The target was a UBC core domain-containing protein from Bursaphelenchus: MDIPCGTIPNESPSIASSRLLAEANFLKENPIEDCEAFPQFDDIMKWTAVVRGPKGSYYEGGTFFFEMHFSKDYPHIPPLLVFLTRIYHPRINVKGEIDLPMLNQLTWNPCGTVGDVLKGVRALLMEKIEEDDDKQEETIAREWTKRFAC

The starting binder was a 125-residue nanobody: DVQLVESGGGLVQPGGSLRLSCAASGRTLRHYAMGWFRQAPGKAREFVVAIDWTGYTKDAVSLEGRFTISRDNAKNTVYLQINSLRPEDTAVYYCASDNFGGGDEFPNEDSYKYWGQGTLVTVSS

Computed backbone of the complex, before any changes:
């Protein structure tokens, strides 16, 4: 059963955690292929997520961990994502910070879920890199996947 | 193969400014993390500042923000802008490329694959 848009109360700080508990249960019952996410033991506002490198991507065969940090204003404010697994990607810096358009506060949809974020990250890893001079980005990404994500 | 050539070094007075360049041949630099290091006479080489492929930068805290790295992809060149020069900034400055270790490894010389031969900056009154 889908989490209804706009019906999980976001009018109070305690309701962000109720929304996240509902999302955790939903993901448990409706697993997403090659993606997992779950709250950390002591903090419903901090999750561990796993995305497997998509087939056909530079990241194929890799397993990538990141954290999702939620504020009390979730779902009005998107989560902050920080990659823990080293990865080479044009939109992910060396601190693990990701430039994913759906997570920009100007474009974030409060009806969006953790599942949607997981799919968004996976889709980012599937994107073909424009203007990859002599396949340099592909070479780096594949080397880093073998070195750090396997 | 990648070859890095630093330029722009020379003699400057205290309080002045200088811009060093690091030009690459053999491939484009835009996909790589790049760093600047320096070695004063009789001292170990030390980290100055680095930039990654996204534009994220990290500098050595002890240098108080006087050193700024930038990248010009059209010219395949990385720059080091040095401001408010002091006599202790006298050193050979090295450009390094292909850091594969992530942001915490920017200060680690062993995380860079390619190095230039260096350019000398002398600060004296």

The site on the target combined a loop running from R86 to E97 with a helical face bearing Q136, E137, I140, W144, R147 and F148. The nanobody, numbered here sequentially and not by an antibody convention, met the loop mainly with CDR2 and reached the helix with CDR1 and CDR3. All structures and binding effects described here were computed, and none was measured.

## Candidate 1: K58E/G103E

In the starting binder, K58 of CDR2 had no steady contact, while G103 of CDR3 shared a backbone hydrogen bond with target V94. For binding to the target, K58E/G103E was predicted to be highly beneficial, and it became the current lead.

E58 only grazed target K95, and E103 target R86. Binder G102 gained a backbone hydrogen bond to R86, while binder R30 and H31 lost hydrogen bonds to target E131 and E137. Such light contacts hardly explained the gain, though added negative charge may have suited this basic patch.

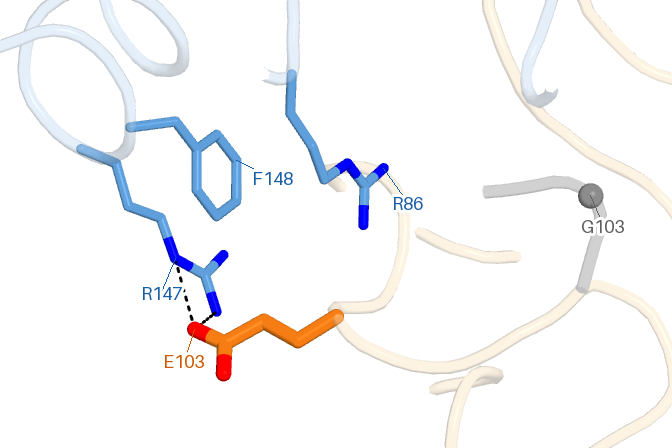
G103E near target R86, R147 and F148, with the old side chain gray, the new one orange and target residues blue. The close-ups each come from a single predicted structure, whose polar contacts are dashed; the text counts only contacts that most of the models share.

## Candidate 2: F100G/D104P

Binder F100 packed against target W144 and hydrogen-bonded to it through the backbone; binder D104 brushed target R86. As far as binding the target went, F100G/D104P was predicted to be strongly detrimental.

No reliable pose emerged. Removing a ring and introducing a proline together may have reshaped CDR3, but neither mutation could be blamed alone.

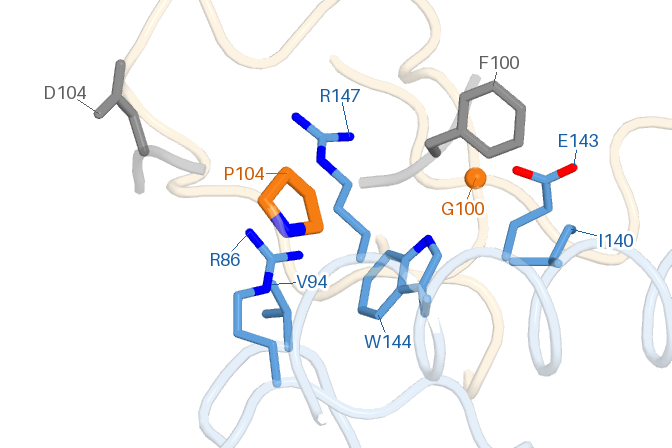
F100G/D104P with target R86, V94, I140, W144 and R147.

## Candidate 3: T54E/G102D

Binder T54 rested on target I92 and N93, and the backbone of binder G102 bonded to target R86. Carrying T54E/G102D, the binder was expected to bind far worse than the current lead.

Its placement was uncertain. Glutamate may have fitted poorly against the target loop, or CDR3 may have needed glycine's flexibility at 102. Extra negative charge was evidently no general recipe.

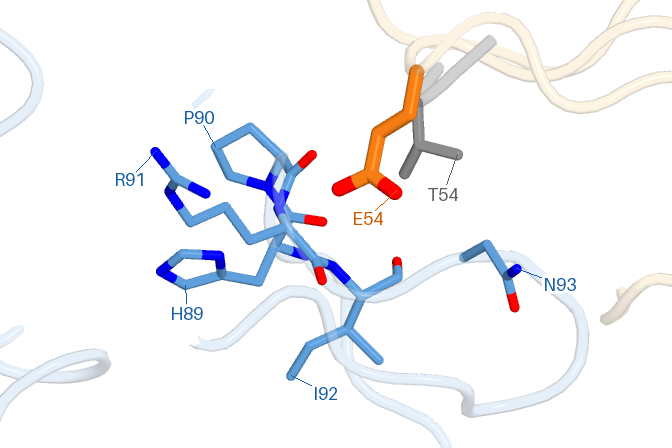
T54E beside target residues H89 to N93.

## Candidate 4: Y56D/E103G

Binder Y56 lay across target N93, V94 and K95, while binder E103, here returned to glycine, skimmed target R86. For binding to the target, Y56D/E103G was computed to be very harmful.

D56 formed a hydrogen bond to N93 and a salt bridge with K95, but lost V94 and sat near the like charge of target E97. G103 bonded to R86 through its backbone, and binder R30 gained a salt bridge with target E137. These polar gains apparently could not offset the loss of the ring, the glutamate or both.

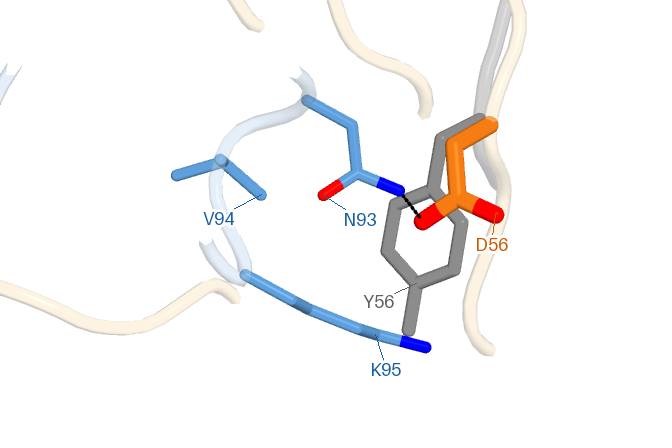
Y56D with target N93, V94 and K95.

## Candidate 5: T28Q/W53I

Binder T28 lightly touched target D134 and Q136. Binder W53 packed against target Y88, V94 and W144 and hydrogen-bonded to the backbone of target H89 and I92. As far as binding went, T28Q/W53I was predicted to be severely detrimental.

The complex could not be modelled with confidence. W53I was the likelier cause, since isoleucine has neither the broad surface of an indole nor its hydrogen-bond donor.

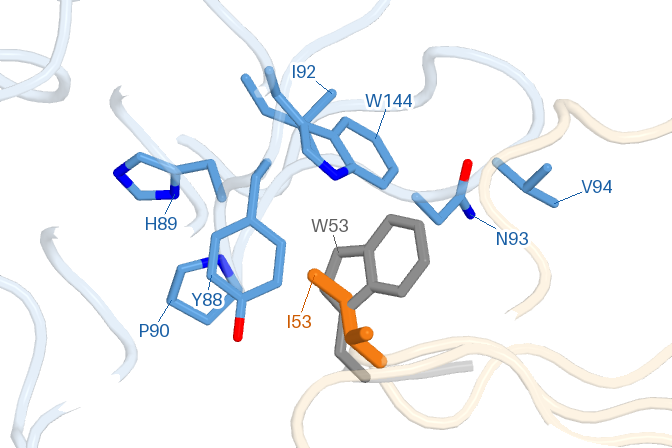
W53I among target Y88, H89, I92, V94 and W144.

## Candidate 6: W53L/T54M

This pair replaced binder W53, which bridged the target's loop and W144, and binder T54, which leaned on target I92 and N93. With W53L/T54M, the binder was expected to bind much worse than the current lead.

Again no dependable pose was found. A second aliphatic replacement suggested that position 53 needed more than hydrophobicity, although the longer methionine next door may have contributed.

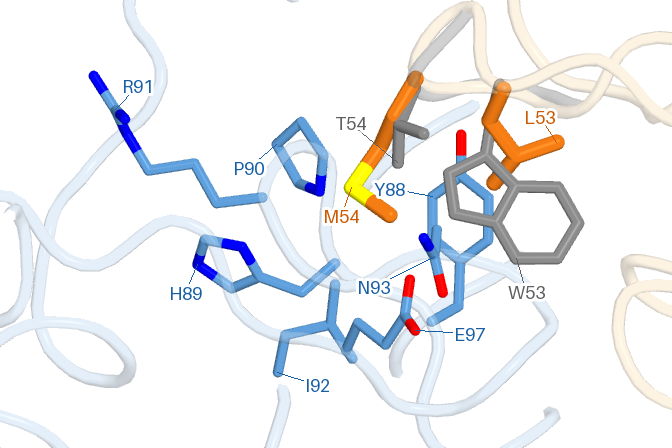
W53L/T54M with target Y88, H89, P90, I92 and N93.

## Candidate 7: Y32G/D52N

Binder Y32 packed on target I140. Binder D52 lay against target N93 and V94, hydrogen-bonding to the latter's backbone. For binding to the target, Y32G/D52N was predicted to be very harmful.

The binder had no well-defined placement. Glycine removed a ring facing the helix, while asparagine exchanged an acceptor oxygen for a donor group, possibly upsetting the bond to V94. Either might have sufficed.

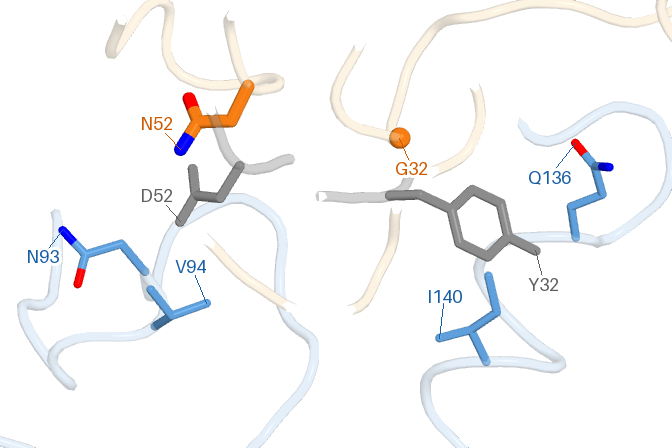
Y32G/D52N with target N93, V94, Q136 and I140.

## Candidate 8: T54D/F100Y

Binder T54 contacted target I92 and N93, and binder F100 contacted target W144. As far as binding the target went, T54D/F100Y was computed to be strongly detrimental.

No trustworthy pose resulted. This was the second acid at 54 in a poorly performing pair, hinting that charge was unwelcome there, but the tyrosine's added hydroxyl could also have been responsible.

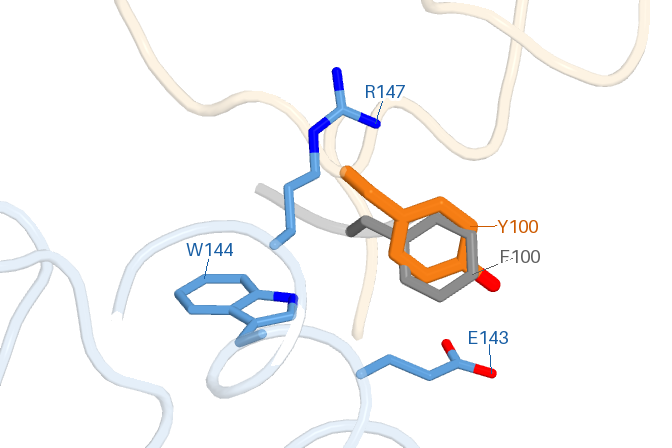
F100Y near target E143, W144 and R147.

## Candidate 9: D104Q/F106M

In the binder's CDR3, D104 made only glancing contact with target R86, and F106 packed on target V94. Carrying D104Q/F106M, the binder was predicted to bind much like the current lead, which was retained.

Q104 hydrogen-bonded to R86 and packed against it, V94 and target W144. M106 kept the V94 contact, suggesting that an aromatic ring was optional there. The richer contacts brought no evident advantage.

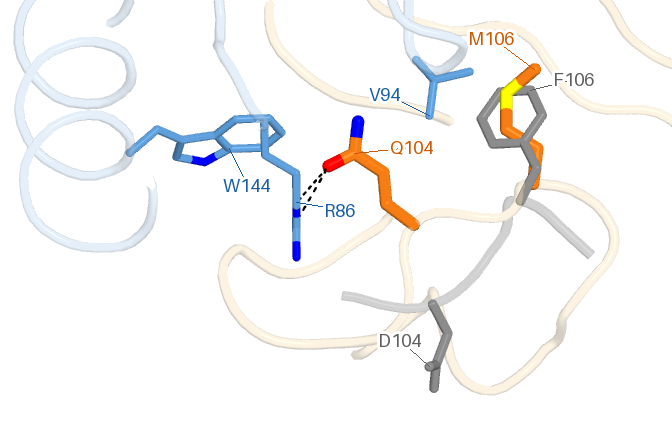
D104Q/F106M with target R86, V94 and W144.

## Candidate 10: Y56T/G102R

Binder Y56 covered target N93, V94 and K95, and binder G102 made its backbone hydrogen bond to target R86. For binding to the target, Y56T/G102R was predicted to be highly damaging.

T56 hydrogen-bonded to N93 and still touched K95 but, like aspartate before it, missed V94. R102 put a positive charge near R86, and binder H31 lost its backbone bond to target Y88. Reduced packing and repulsion were both plausible causes.

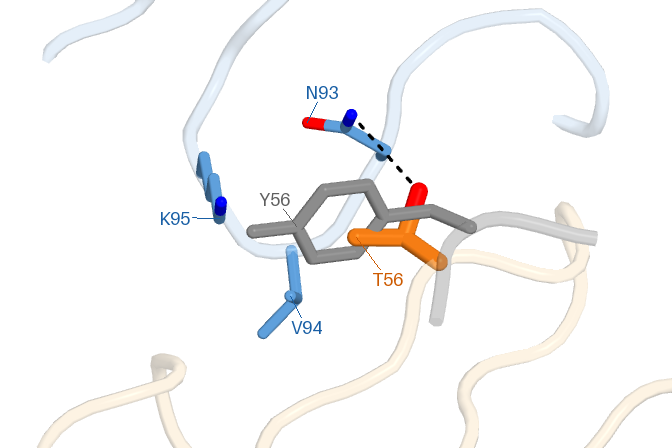
Y56T beside target N93, V94 and K95.

## Candidate 11: D104P/F106L

Binder D104 sat at the fringe of target R86, with binder F106 against target V94. As far as binding went, D104P/F106L was predicted to be beneficial, and it became the current lead.

P104 packed on target R86, W144 and F148 and accepted a backbone hydrogen bond from R86. L106 retained V94, and the backbone bond of binder G102 moved from R86 to target R147. Proline may have steadied the loop while offering a nonpolar surface to the aromatic rings. Its poor showing alongside F100G, however, suggested that any benefit depended on its neighbors.

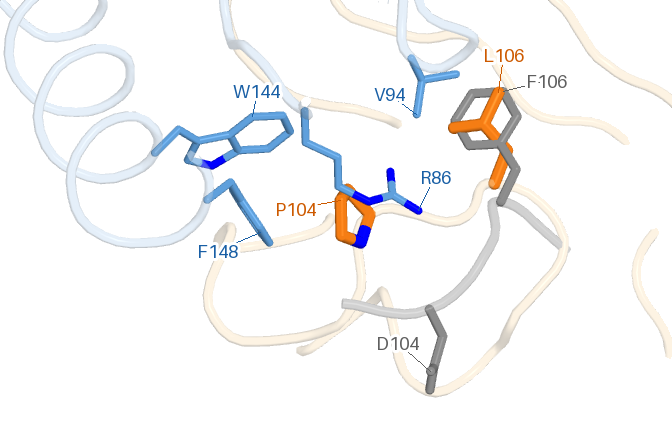
D104P/F106L with target R86, V94, W144 and F148.

## Candidate 12: T54S/F100G

In the current lead, binder F100 packed on target Y88, I140 and W144, its backbone bonding to target R147. Binder T54 still touched target I92 and N93. Carrying T54S/F100G, the binder was expected to bind worse than the current lead.

S54 kept only N93, and G100 only a backbone hydrogen bond to W144. Binder G101 took over from G102 in bonding to R147, while binder P104 lost its hydrogen bond and E105 its salt bridge to target R86. Packing had apparently been surrendered without adequate compensation.

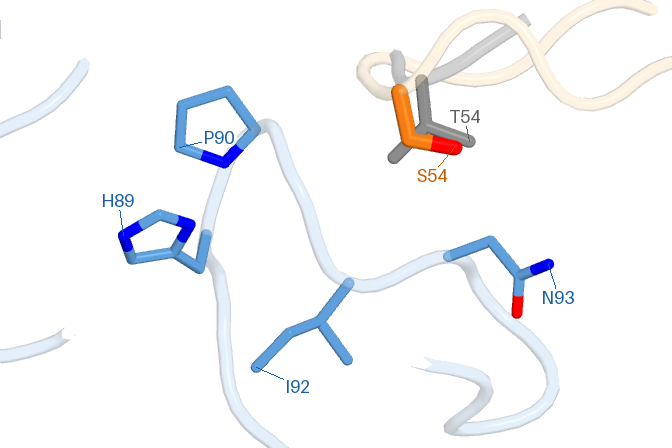
T54S with target H89, P90, I92 and N93.

## Candidate 13: F100G/E105D

Binder F100 lay against target Y88, I140 and W144, and binder E105 formed a salt bridge with target R86. For binding to the target, F100G/E105D was computed to be very harmful.

The pose was too uncertain to interpret. Aspartate kept the charge but shortened the reach, which may have mattered in a loop also deprived of its phenyl ring.

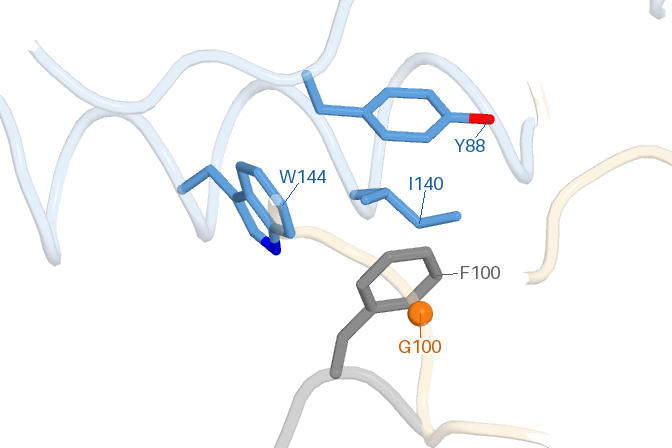
F100G with target Y88, I140 and W144.

## Candidate 14: F100G/P107S

Binder P107 had no steady target contact, whereas binder F100 packed on target Y88, I140 and W144. As far as binding went, F100G/P107S was predicted to be strongly detrimental.

No convincing complex emerged. A proline can shape a loop without touching the target, and removing one while adding a glycine may have left CDR3 too flexible.

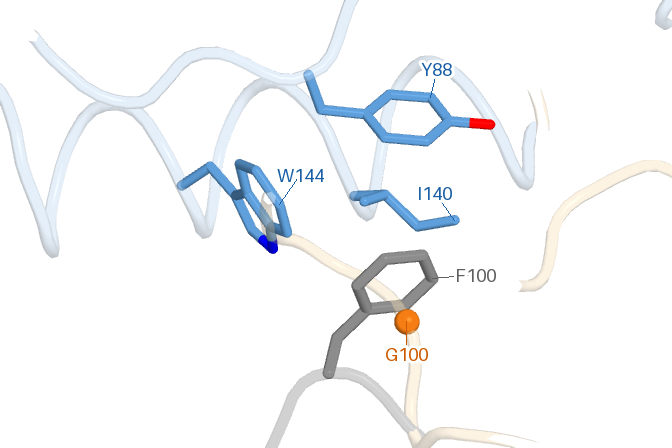
F100G shown against target Y88, I140 and W144.

## Candidate 15: A33I/T54S

Binder A33, in CDR1, made no lasting contact, and binder T54 rested on target I92 and N93. With A33I/T54S, the binder was predicted to bind about as well as the current lead, which stayed in place.

I33 just reached target V94, while S54 gave up I92. Binder Y32 and P104 lost hydrogen bonds to target Q136 and R86, respectively, and binder G102 switched from target R147 back to R86. Small gains and losses may have cancelled.

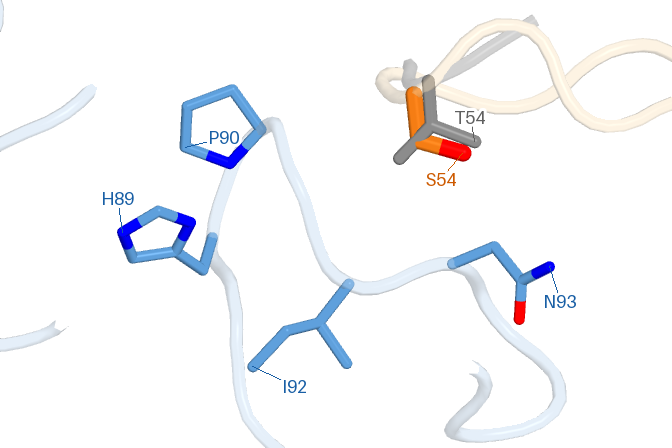
T54S next to target H89, P90, I92 and N93.

## Candidate 16: A33I/F100G

Binder A33 stood clear of the target, while binder F100 packed on target Y88, I140 and W144. For binding to the target, A33I/F100G was predicted to be beneficial, and it became the current lead.

I33 now packed on target V94, and the G100 backbone hydrogen-bonded to W144. Binder H31 gained packing on I140 and bonded to Y88 through its side chain instead of its backbone. Binder W53 gained target N93, although binder T54 lost target I92 and binder Y32 its bond to target Q136.

F100G had fared badly with every earlier partner, and A33I with T54S had been neutral. The two therefore seemed to cooperate, perhaps because removing the ring let the larger isoleucine settle against V94.

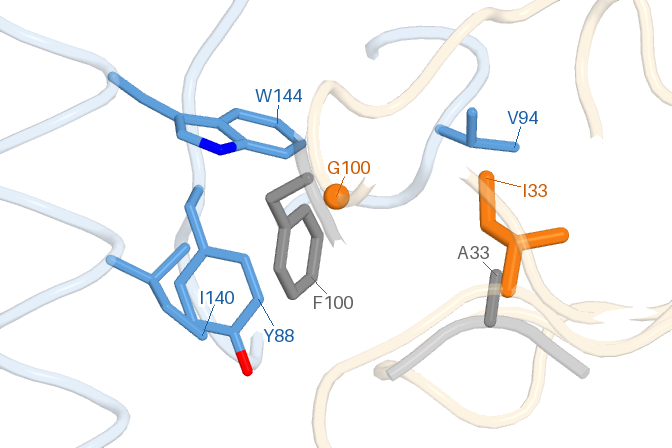
A33I/F100G with target Y88, V94, I140 and W144.

## Candidate 17: D52N/G100I

Binder D52 packed on target N93 and V94 and bonded to the V94 backbone; binder G100 bonded to target W144. As far as binding went, D52N/G100I was computed to be severely detrimental.

No credible pose was obtained. D52N had now appeared in two such candidates, casting suspicion on the amide, though a branched residue at 100 could also have crowded the rearranged interface.

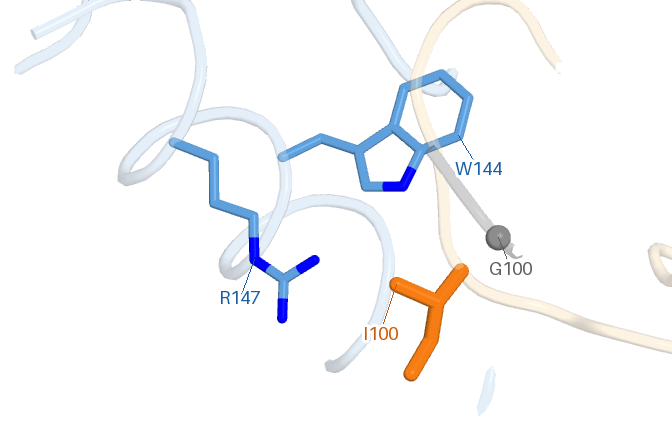
G100I near target W144 and R147.

## Candidate 18: Y56F/P104T

Binder Y56 spanned target N93, V94 and K95, and the backbone of binder P104 now bonded to K95. Carrying Y56F/P104T, the binder was expected to bind like the current lead, which was kept.

F56 preserved all three contacts, suggesting that the ring mattered more than the hydroxyl. T104 merely brushed target R86 and V94. Binder E103 traded its salt bridge with R86 for packing on target F148, and the backbone bonds of CDR3 shifted again.

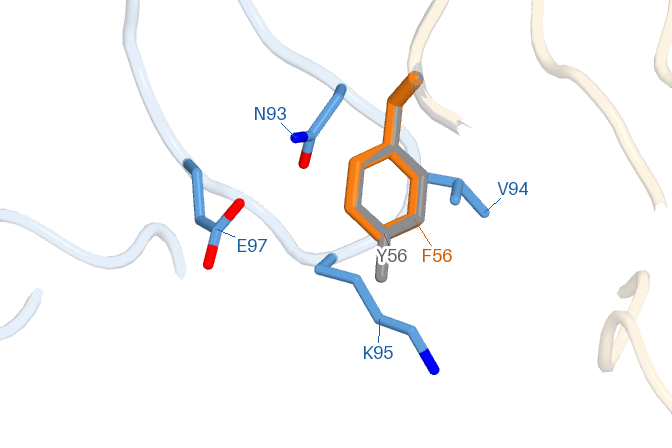
Y56F with target N93, V94, K95 and E97.

## The final design and the target's preferences

The best design was candidate 16, carrying A33I/K58E/F100G/G103E/D104P/F106L: DVQLVESGGGLVQPGGSLRLSCAASGRTLRHYIMGWFRQAPGKAREFVVAIDWTGYTEDAVSLEGRFTISRDNAKNTVYLQINSLRPEDTAVYYCASDNGGGEPELPNEDSYKYWGQGTLVTVSS

It had a confidently modelled interface and was predicted to bind far better than the starting nanobody.

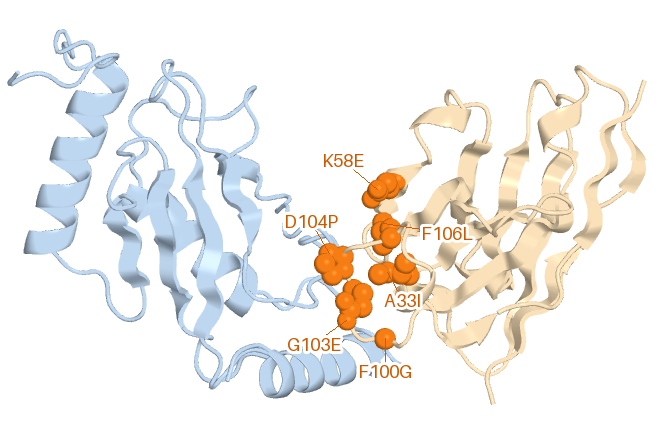
The whole final complex, with the target pale blue, the binder pale orange and the side chains that differ from the start as orange spheres.

Because mutations came in pairs, the lessons for single positions remained inferences. The predictions favored a binder that enclosed target V94, using I33, D52, W53, an aromatic ring at 56 and a hydrophobic residue at 106. Tryptophan at 53 offered both packing on target Y88 and W144 and hydrogen bonding to the loop backbone, which aspartate at 52 also engaged. A small, uncharged residue suited binder position 54, and binder T28 and H31 held the helix around target Q136 to I140.

At the basic edge of the site, the predictions favored binder E58 and E103, which ended in salt bridges with target K95 and R86. CDR3 did best with glycine at 102, proline or threonine at 104, and glycine at 100 only when paired with I33. They argued against aliphatic residues at 53, asparagine at 52, acidic or long side chains at 54, small polar residues at 56 and either charge at 102.